Mutating a helical minibinder against a DUF3427 domain-containing protein

The target is a DUF3427 domain-containing protein from Bacilli.

Target sequence: MKKNLKKSINGVPPFKLYEQYQMIDAALLSNYRKIYSSFRGTGLLRNNKEYFLFVDLHKEEYAKESINCKDEFINQSYFQWETPNSTTQTSDRGKDIILNNDRGVSLHLFVRKYREIDGKSEPYIYIGKGNTVEYLGEKPITVKLELENEVPASLYDEFVQKV

Starting binder: QLDEEDEEEFREQEELFKMYMRQFREMLRELREDIEQLKRLLRNGKGLSEEDREELEKELKSLEREYREDRHEYRYLIKRYKIFKKEWKAQ

All structures and binding outcomes here are computer predictions, not measurements.

The first mutant changes the starting binder, our initial reference, by Glu12→Asp and Tyr76→His. Glu12 only grazes the target's Arg33, while Tyr76, on the binder's second helix, rests against target Gln22, Ile24 and Asp25 and hydrogen-bonds to Asp25. Computed binding is essentially unchanged, so the reference stays. Asp12 makes a backbone hydrogen bond with Arg33, and His76 loses Ile24 but keeps the other contacts. A smaller polar ring seems able to do much of the tyrosine's job.

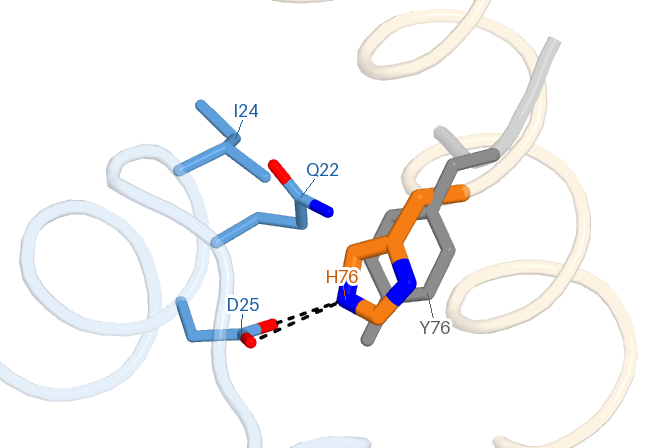
Tyr76→His beside target Gln22, Ile24 and Asp25, with the old side chain gray, the new one orange and target residues blue. Here and below, any dashes link polar atoms that lie close in one sampled model; some don't hold up in repeat predictions, and the text doesn't count them.

Next come Glu9→Lys and Glu73→Asp. Glu9 has no consistent partner. Glu73 lies against target Gln22, Ile24 and Tyr36, hydrogen-bonds to Tyr36 and the backbone of Met23 and Ile24, and forms a salt bridge with Arg40. The pair is predicted to diminish binding. Lys9 meets target Ile9, but Asp73 retains only the salt bridge, and binder Arg65 loses its bridge to target Glu60. The shorter acid may bring the same charge without reaching the groups that satisfied it.

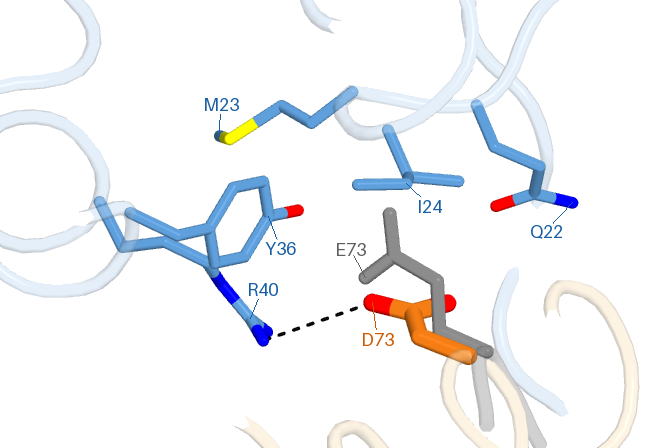
Glu73→Asp among target Gln22, Met23, Ile24, Tyr36 and Arg40.

Phe17→Asp and Lys58→Ile alter a first-helix ring that sits on target Leu28 and a second-helix lysine that brushes target Tyr62. Computed binding goes down sharply, and no reliable bound arrangement emerges. Putting a charge against a hydrophobic leucine is the likelier culprit, though the mutations are not tested separately.

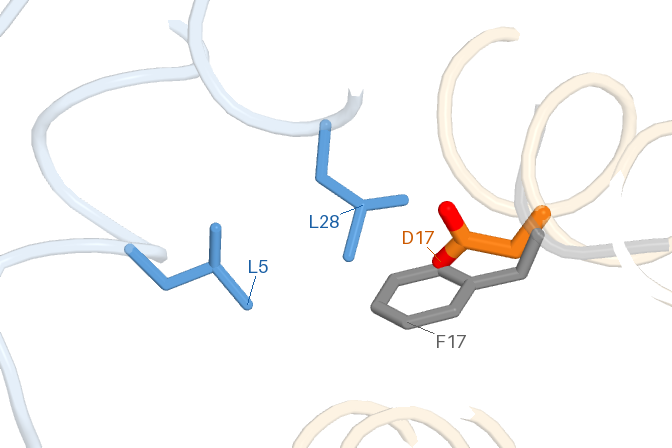
Phe17→Asp near target Leu5 and Leu28, with the mutant laid onto the reference's pose.

The next mutant carries Phe24→Met and Glu87→Gly. Phe24, in the first helix, contacts target Ile24 and Tyr36, whereas Glu87, near the binder's C terminus, hardly reaches target Lys2. Computed binding goes down. Met24 keeps Tyr36 but loses Ile24, Gly87 skims target Ser8, and binder Glu73 slips off target Gln22. A flexible methionine may fill this space less well than a ring, and glycine could also loosen the helix.

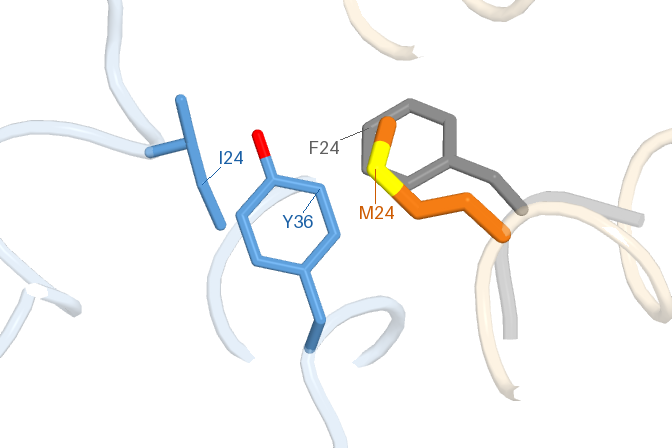
Phe24→Met with target Ile24 and Tyr36.

Gln13→Met and Tyr76→Ser replace a first-helix glutamine lying on target Ile9 and the tyrosine covering target Gln22, Ile24 and Asp25. Together they are predicted to diminish binding greatly, leaving the complex too uncertain to read contacts from. Since histidine is tolerated at 76, serine may simply be too small, although Met13 could share the blame.

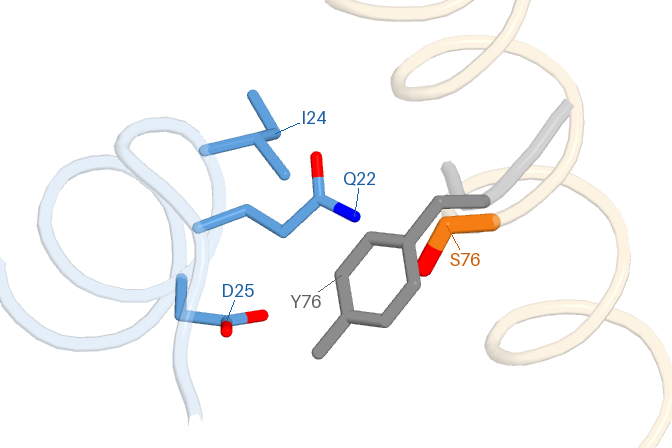
Tyr76→Ser with target Gln22, Ile24 and Asp25.

Phe17→Met and Leu77→Ile change residues that meet target Leu28, one from each helix. Here computed binding goes down. Ile77 still holds against Leu28, but Met17 makes only glancing contact. Elsewhere, binder Asp6 gains a salt bridge to target Lys6 and binder Glu73 loses target Gln22. Thinner coverage of Leu28 is a plausible cause, consistent with the Asp17 result.

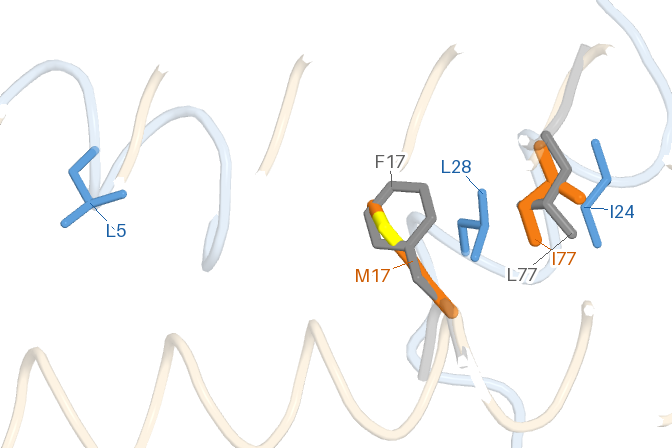
Leu77→Ile and Phe17→Met around target Leu5, Ile24 and Leu28.

Arg68→Ala and Glu87→Gln both fall in the second helix, where Arg68 forms a salt bridge with target Glu116 and Glu87 grazes target Lys2. This mutant is predicted to diminish binding. Neither new residue finds a lasting partner, and binder Arg65, Glu69 and Glu73 lose their packing against target Glu116, Arg115 and Gln22, respectively. Arg68 probably matters more, perhaps by steadying this stretch of helix against the target loop.

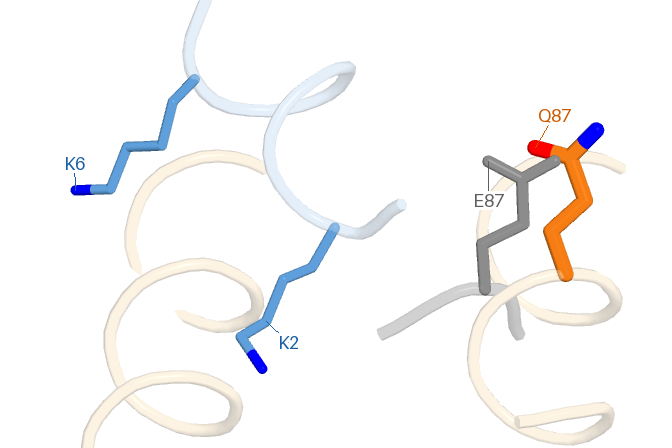
Glu87→Gln near target Lys2 and Lys6.

Gln13→Lys comes with Glu73→Asn. Gln13 touches target Ile9, and Glu73 holds the polar network around target Ile24, Tyr36 and Arg40. Computed binding goes up, and this mutant becomes the reference. Lys13 hydrogen-bonds to target Asn31 and the Leu28 backbone, while Asn73 only brushes Gln22 and Tyr36. Binder Tyr20 gains contact with target Phe39 and a hydrogen bond to the Lys34 backbone. Burying an acid at 73 may cost more in lost hydration than its bonds repay, but either mutation could be responsible.

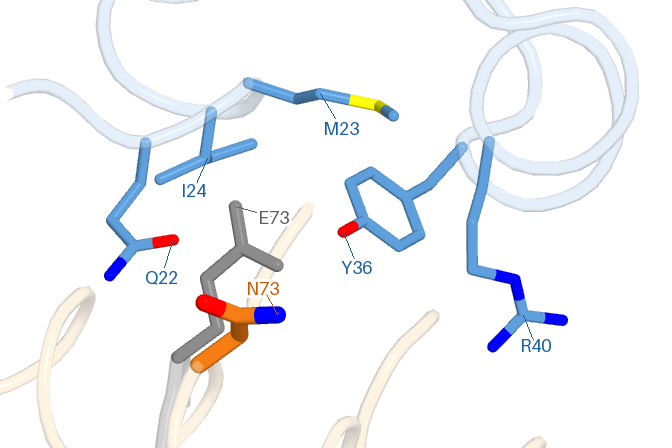
Glu73→Asn among target Gln22, Met23, Ile24, Tyr36 and Arg40.

On that background, Met27→Tyr and Arg68→Ser replace a first-helix methionine lying against target Tyr36 and Ser37 and the arginine paired with target Glu116. Computed binding goes down steeply. Tyr27 makes no stable contact, and Ser68 bonds instead to the backbone of target Gly119. Binder Phe24 picks up target Ile24, but binder Tyr20 loses Phe39 and binder Gln23 its bond to the Lys34 backbone. The rigid tyrosine may fit poorly, compounding the lost salt bridge.

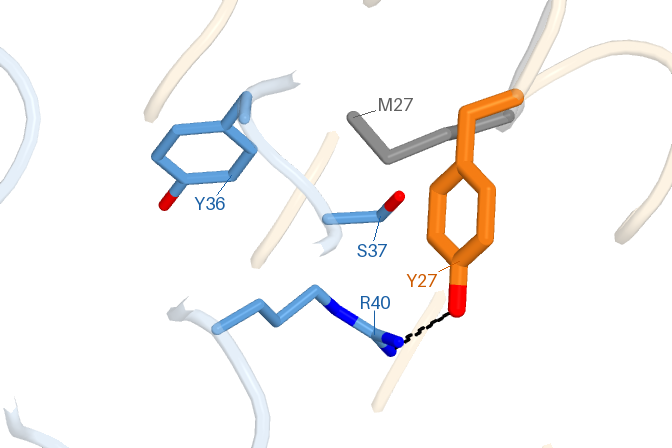
Met27→Tyr beside target Tyr36, Ser37 and Arg40.

Lys13→Glu and Arg68→Leu swap out the lysine bonded to target Leu28 and Asn31 and, again, the partner of target Glu116. The combination is predicted to diminish binding. Glu13 and Leu68 merely skim target Lys6 and Gly119, respectively, and binder Glu9 comes off target Ile9. Every mutant lacking Arg68 has fared worse, which points toward its salt bridge.

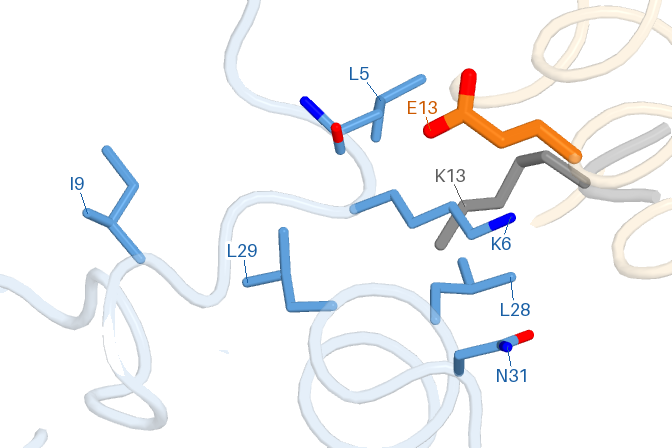
Lys13→Glu with target Lys6, Ile9, Leu28, Asn31 and their neighbors.

Lys13→Glu appears again, now with Glu9→Gly. In the reference, Glu9 leans on target Ile9 and Lys13 bonds to target Leu28 and Asn31. Computed binding holds about level, and the reference is kept. Neither Gly9 nor Glu13 stays in contact, and binder Arg65 loses its salt bridge to target Glu116. Unless glycine compensates in some unseen way, the Lys13 bonds look dispensable. That suggests Leu68 drives the preceding loss and Asn73 the earlier gain.

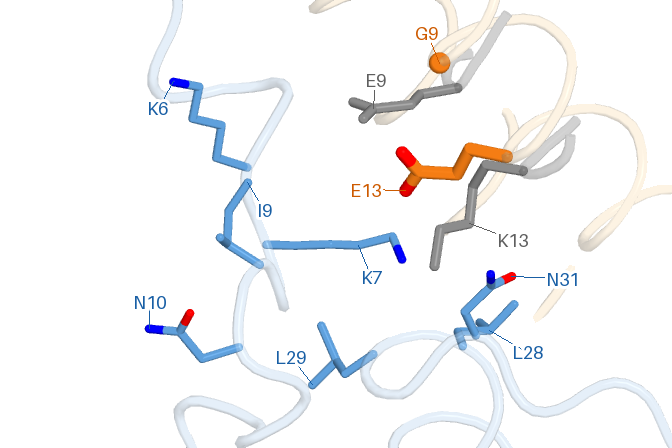
Lys13→Glu and Glu9→Gly near target residues including Lys6, Ile9, Leu28 and Asn31.

Glu59→Asp and Glu69→Gln modify two second-helix acids. Glu59 has no regular target contact, while Glu69 forms salt bridges with target Arg112 and Arg115. Computed binding goes down. Asp59 remains unengaged, and Gln69 still lies along Arg115 but trades the bridges for a hydrogen bond to target Ser121. Binder Tyr20 also loses target Phe39, and binder Arg65 its bridge to Glu116. The target's arginines apparently prefer a real negative charge to an amide of similar shape.

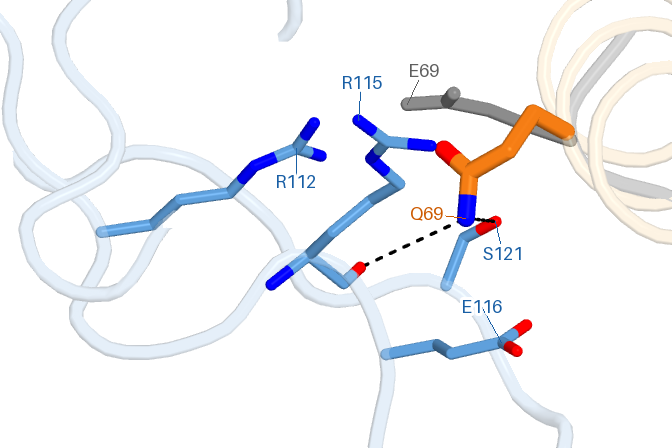
Glu69→Gln with target Arg112, Arg115, Glu116 and Ser121.

One helical turn away are Arg65→Ser and Glu66→Gln. Arg65 lies against target Arg115 and pairs with Glu116, and Glu66 pairs with target Arg40. These mutations are predicted to boost binding, and both join the reference. Ser65 hydrogen-bonds to Glu116, while Gln66 stays against Arg40 and bonds to Arg115. Binder Glu55 gains a salt bridge to target Lys64, and binder Asp70 settles against Arg40. Removing a bulky positive side chain beside Arg115 may ease repulsion, though the credit cannot be divided.

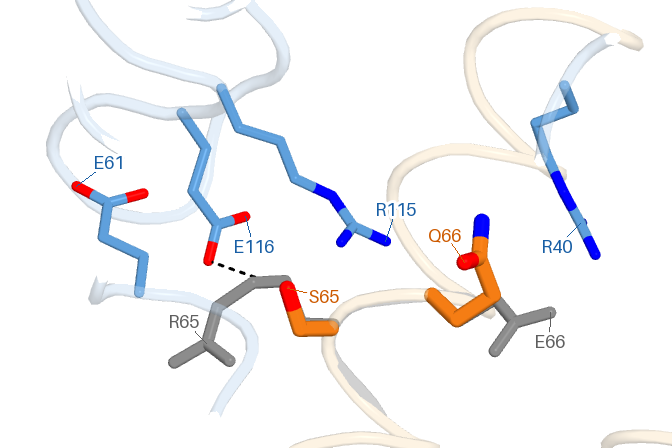
Arg65→Ser and Glu66→Gln with target Arg40, Glu61, Arg115 and Glu116.

Tyr20→Val and Gln66→Val follow. From the first helix, Tyr20 nestles among target Ile24, Ala27, Tyr36 and Phe39 and hydrogen-bonds to the backbone of Tyr32 and Lys34. Gln66 contacts target Arg40 and Arg115. Computed binding goes down by a wide margin. Val20 scarcely reaches Ile24 and Tyr32, and Val66 only grazes the glutamine's partners, although binder Phe24 and Met27 add some packing. Valine has neither the tyrosine's reach nor its hydroxyl, which probably explains much of the loss.

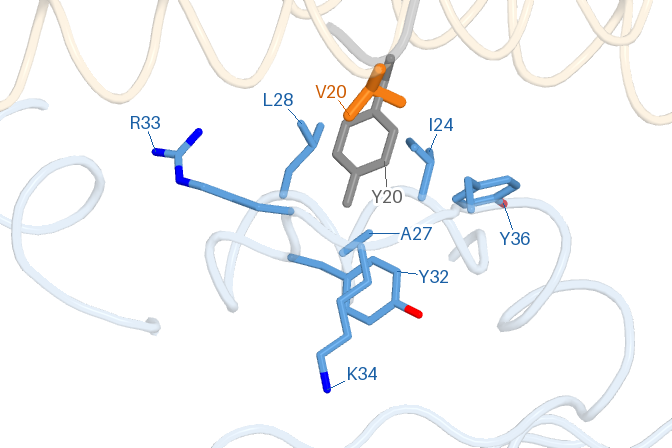
Tyr20→Val among target residues including Ile24, Ala27, Tyr32, Lys34 and Tyr36.

Lys13→Thr and Leu16→Tyr alter the lysine bonded to target Leu28 and Asn31 and a nearby leucine tucked against Leu28, Asn31 and Arg33. The pair is predicted to diminish binding severely. Thr13 rests on target Ile9, and Tyr16 just skirts target Ser30, Asn31 and Tyr32. Binder Tyr20 loses Phe39 and its Lys34 bond, and binder Glu55 its bridge to Lys64. Since position 13 has tolerated change, the likelier problem is a ring too large for the leucine's place.

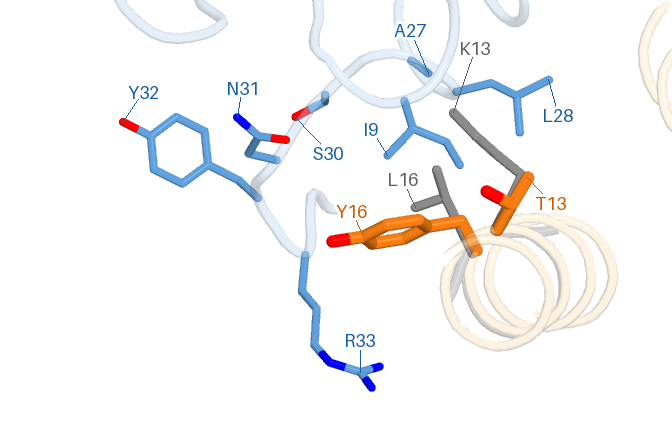
Leu16→Tyr and Lys13→Thr near target residues including Ile9, Leu28, Asn31 and Arg33.

Ser65→Gln and Asn73→Glu lengthen the serine bonded to target Glu116 and the asparagine lightly touching target Gln22 and Tyr36. Computed binding goes down. Yet Gln65 touches and hydrogen-bonds to target Arg115 and Glu116, and Glu73 recovers its bonds to Tyr36 and the Met23 and Ile24 backbone, though not its Arg40 salt bridge. Binder Glu55 loses target Lys64. The richer local contacts do not explain the result, but it fits the suspected cost of burying a charge at 73.

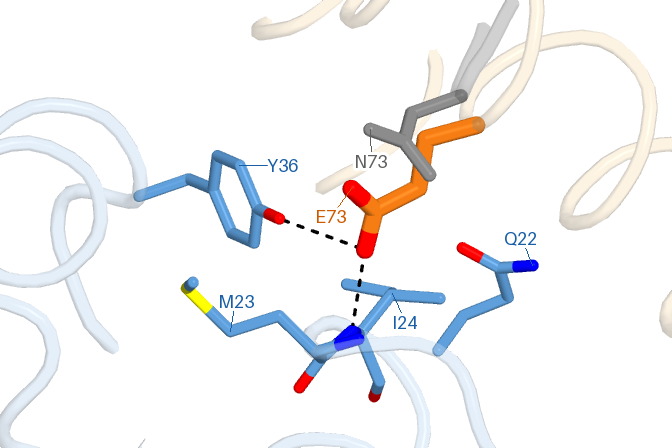
Asn73→Glu with target Gln22, Met23, Ile24 and Tyr36.

The best design overall carries Gln13→Lys, Arg65→Ser, Glu66→Gln and Glu73→Asn, and its predicted binding is far better than the starting binder's.

Final binder: QLDEEDEEEFREKEELFKMYMRQFREMLRELREDIEQLKRLLRNGKGLSEEDREELEKELKSLESQYREDRHNYRYLIKRYKIFKKEWKAQ

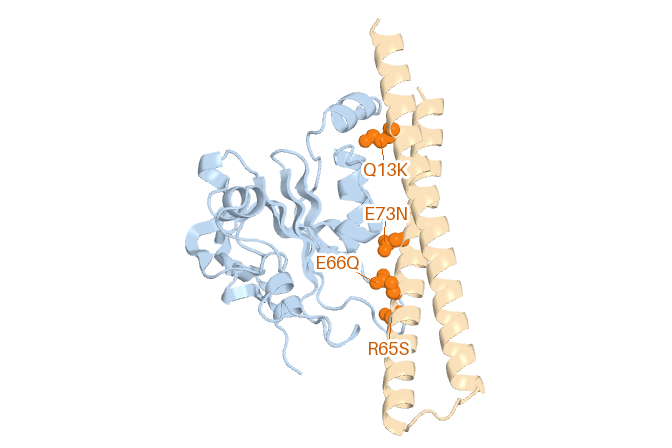
The final complex, with the target pale blue, the binder pale orange and side chains that differ from the start as orange spheres.

For this target, the predictions favor a close-fitting hydrophobic face over its Ile24, Leu28 and Tyr36. On the binder's first helix, that means tyrosine at 20 to reach the target backbone, phenylalanines at 17 and 24, and nonaromatic hydrophobic side chains at 16 and 27, here leucine and methionine. On the second helix, they favor a hydrogen-bonding ring at 76, arginine at 68 facing target Glu116, and glutamate at 69 facing target Arg112 and Arg115. Neutral polar residues do best at 65, 66 and 73, while positions 9, 12 and 13 appear more forgiving.

Because the mutations come in pairs, each preference is an inference. Taken together, the predictions argue against replacing the interface rings with small or flexible side chains, putting tyrosine at 16 or 27, neutralizing 68 or 69, or choosing an acid at 73 just because it makes more contacts.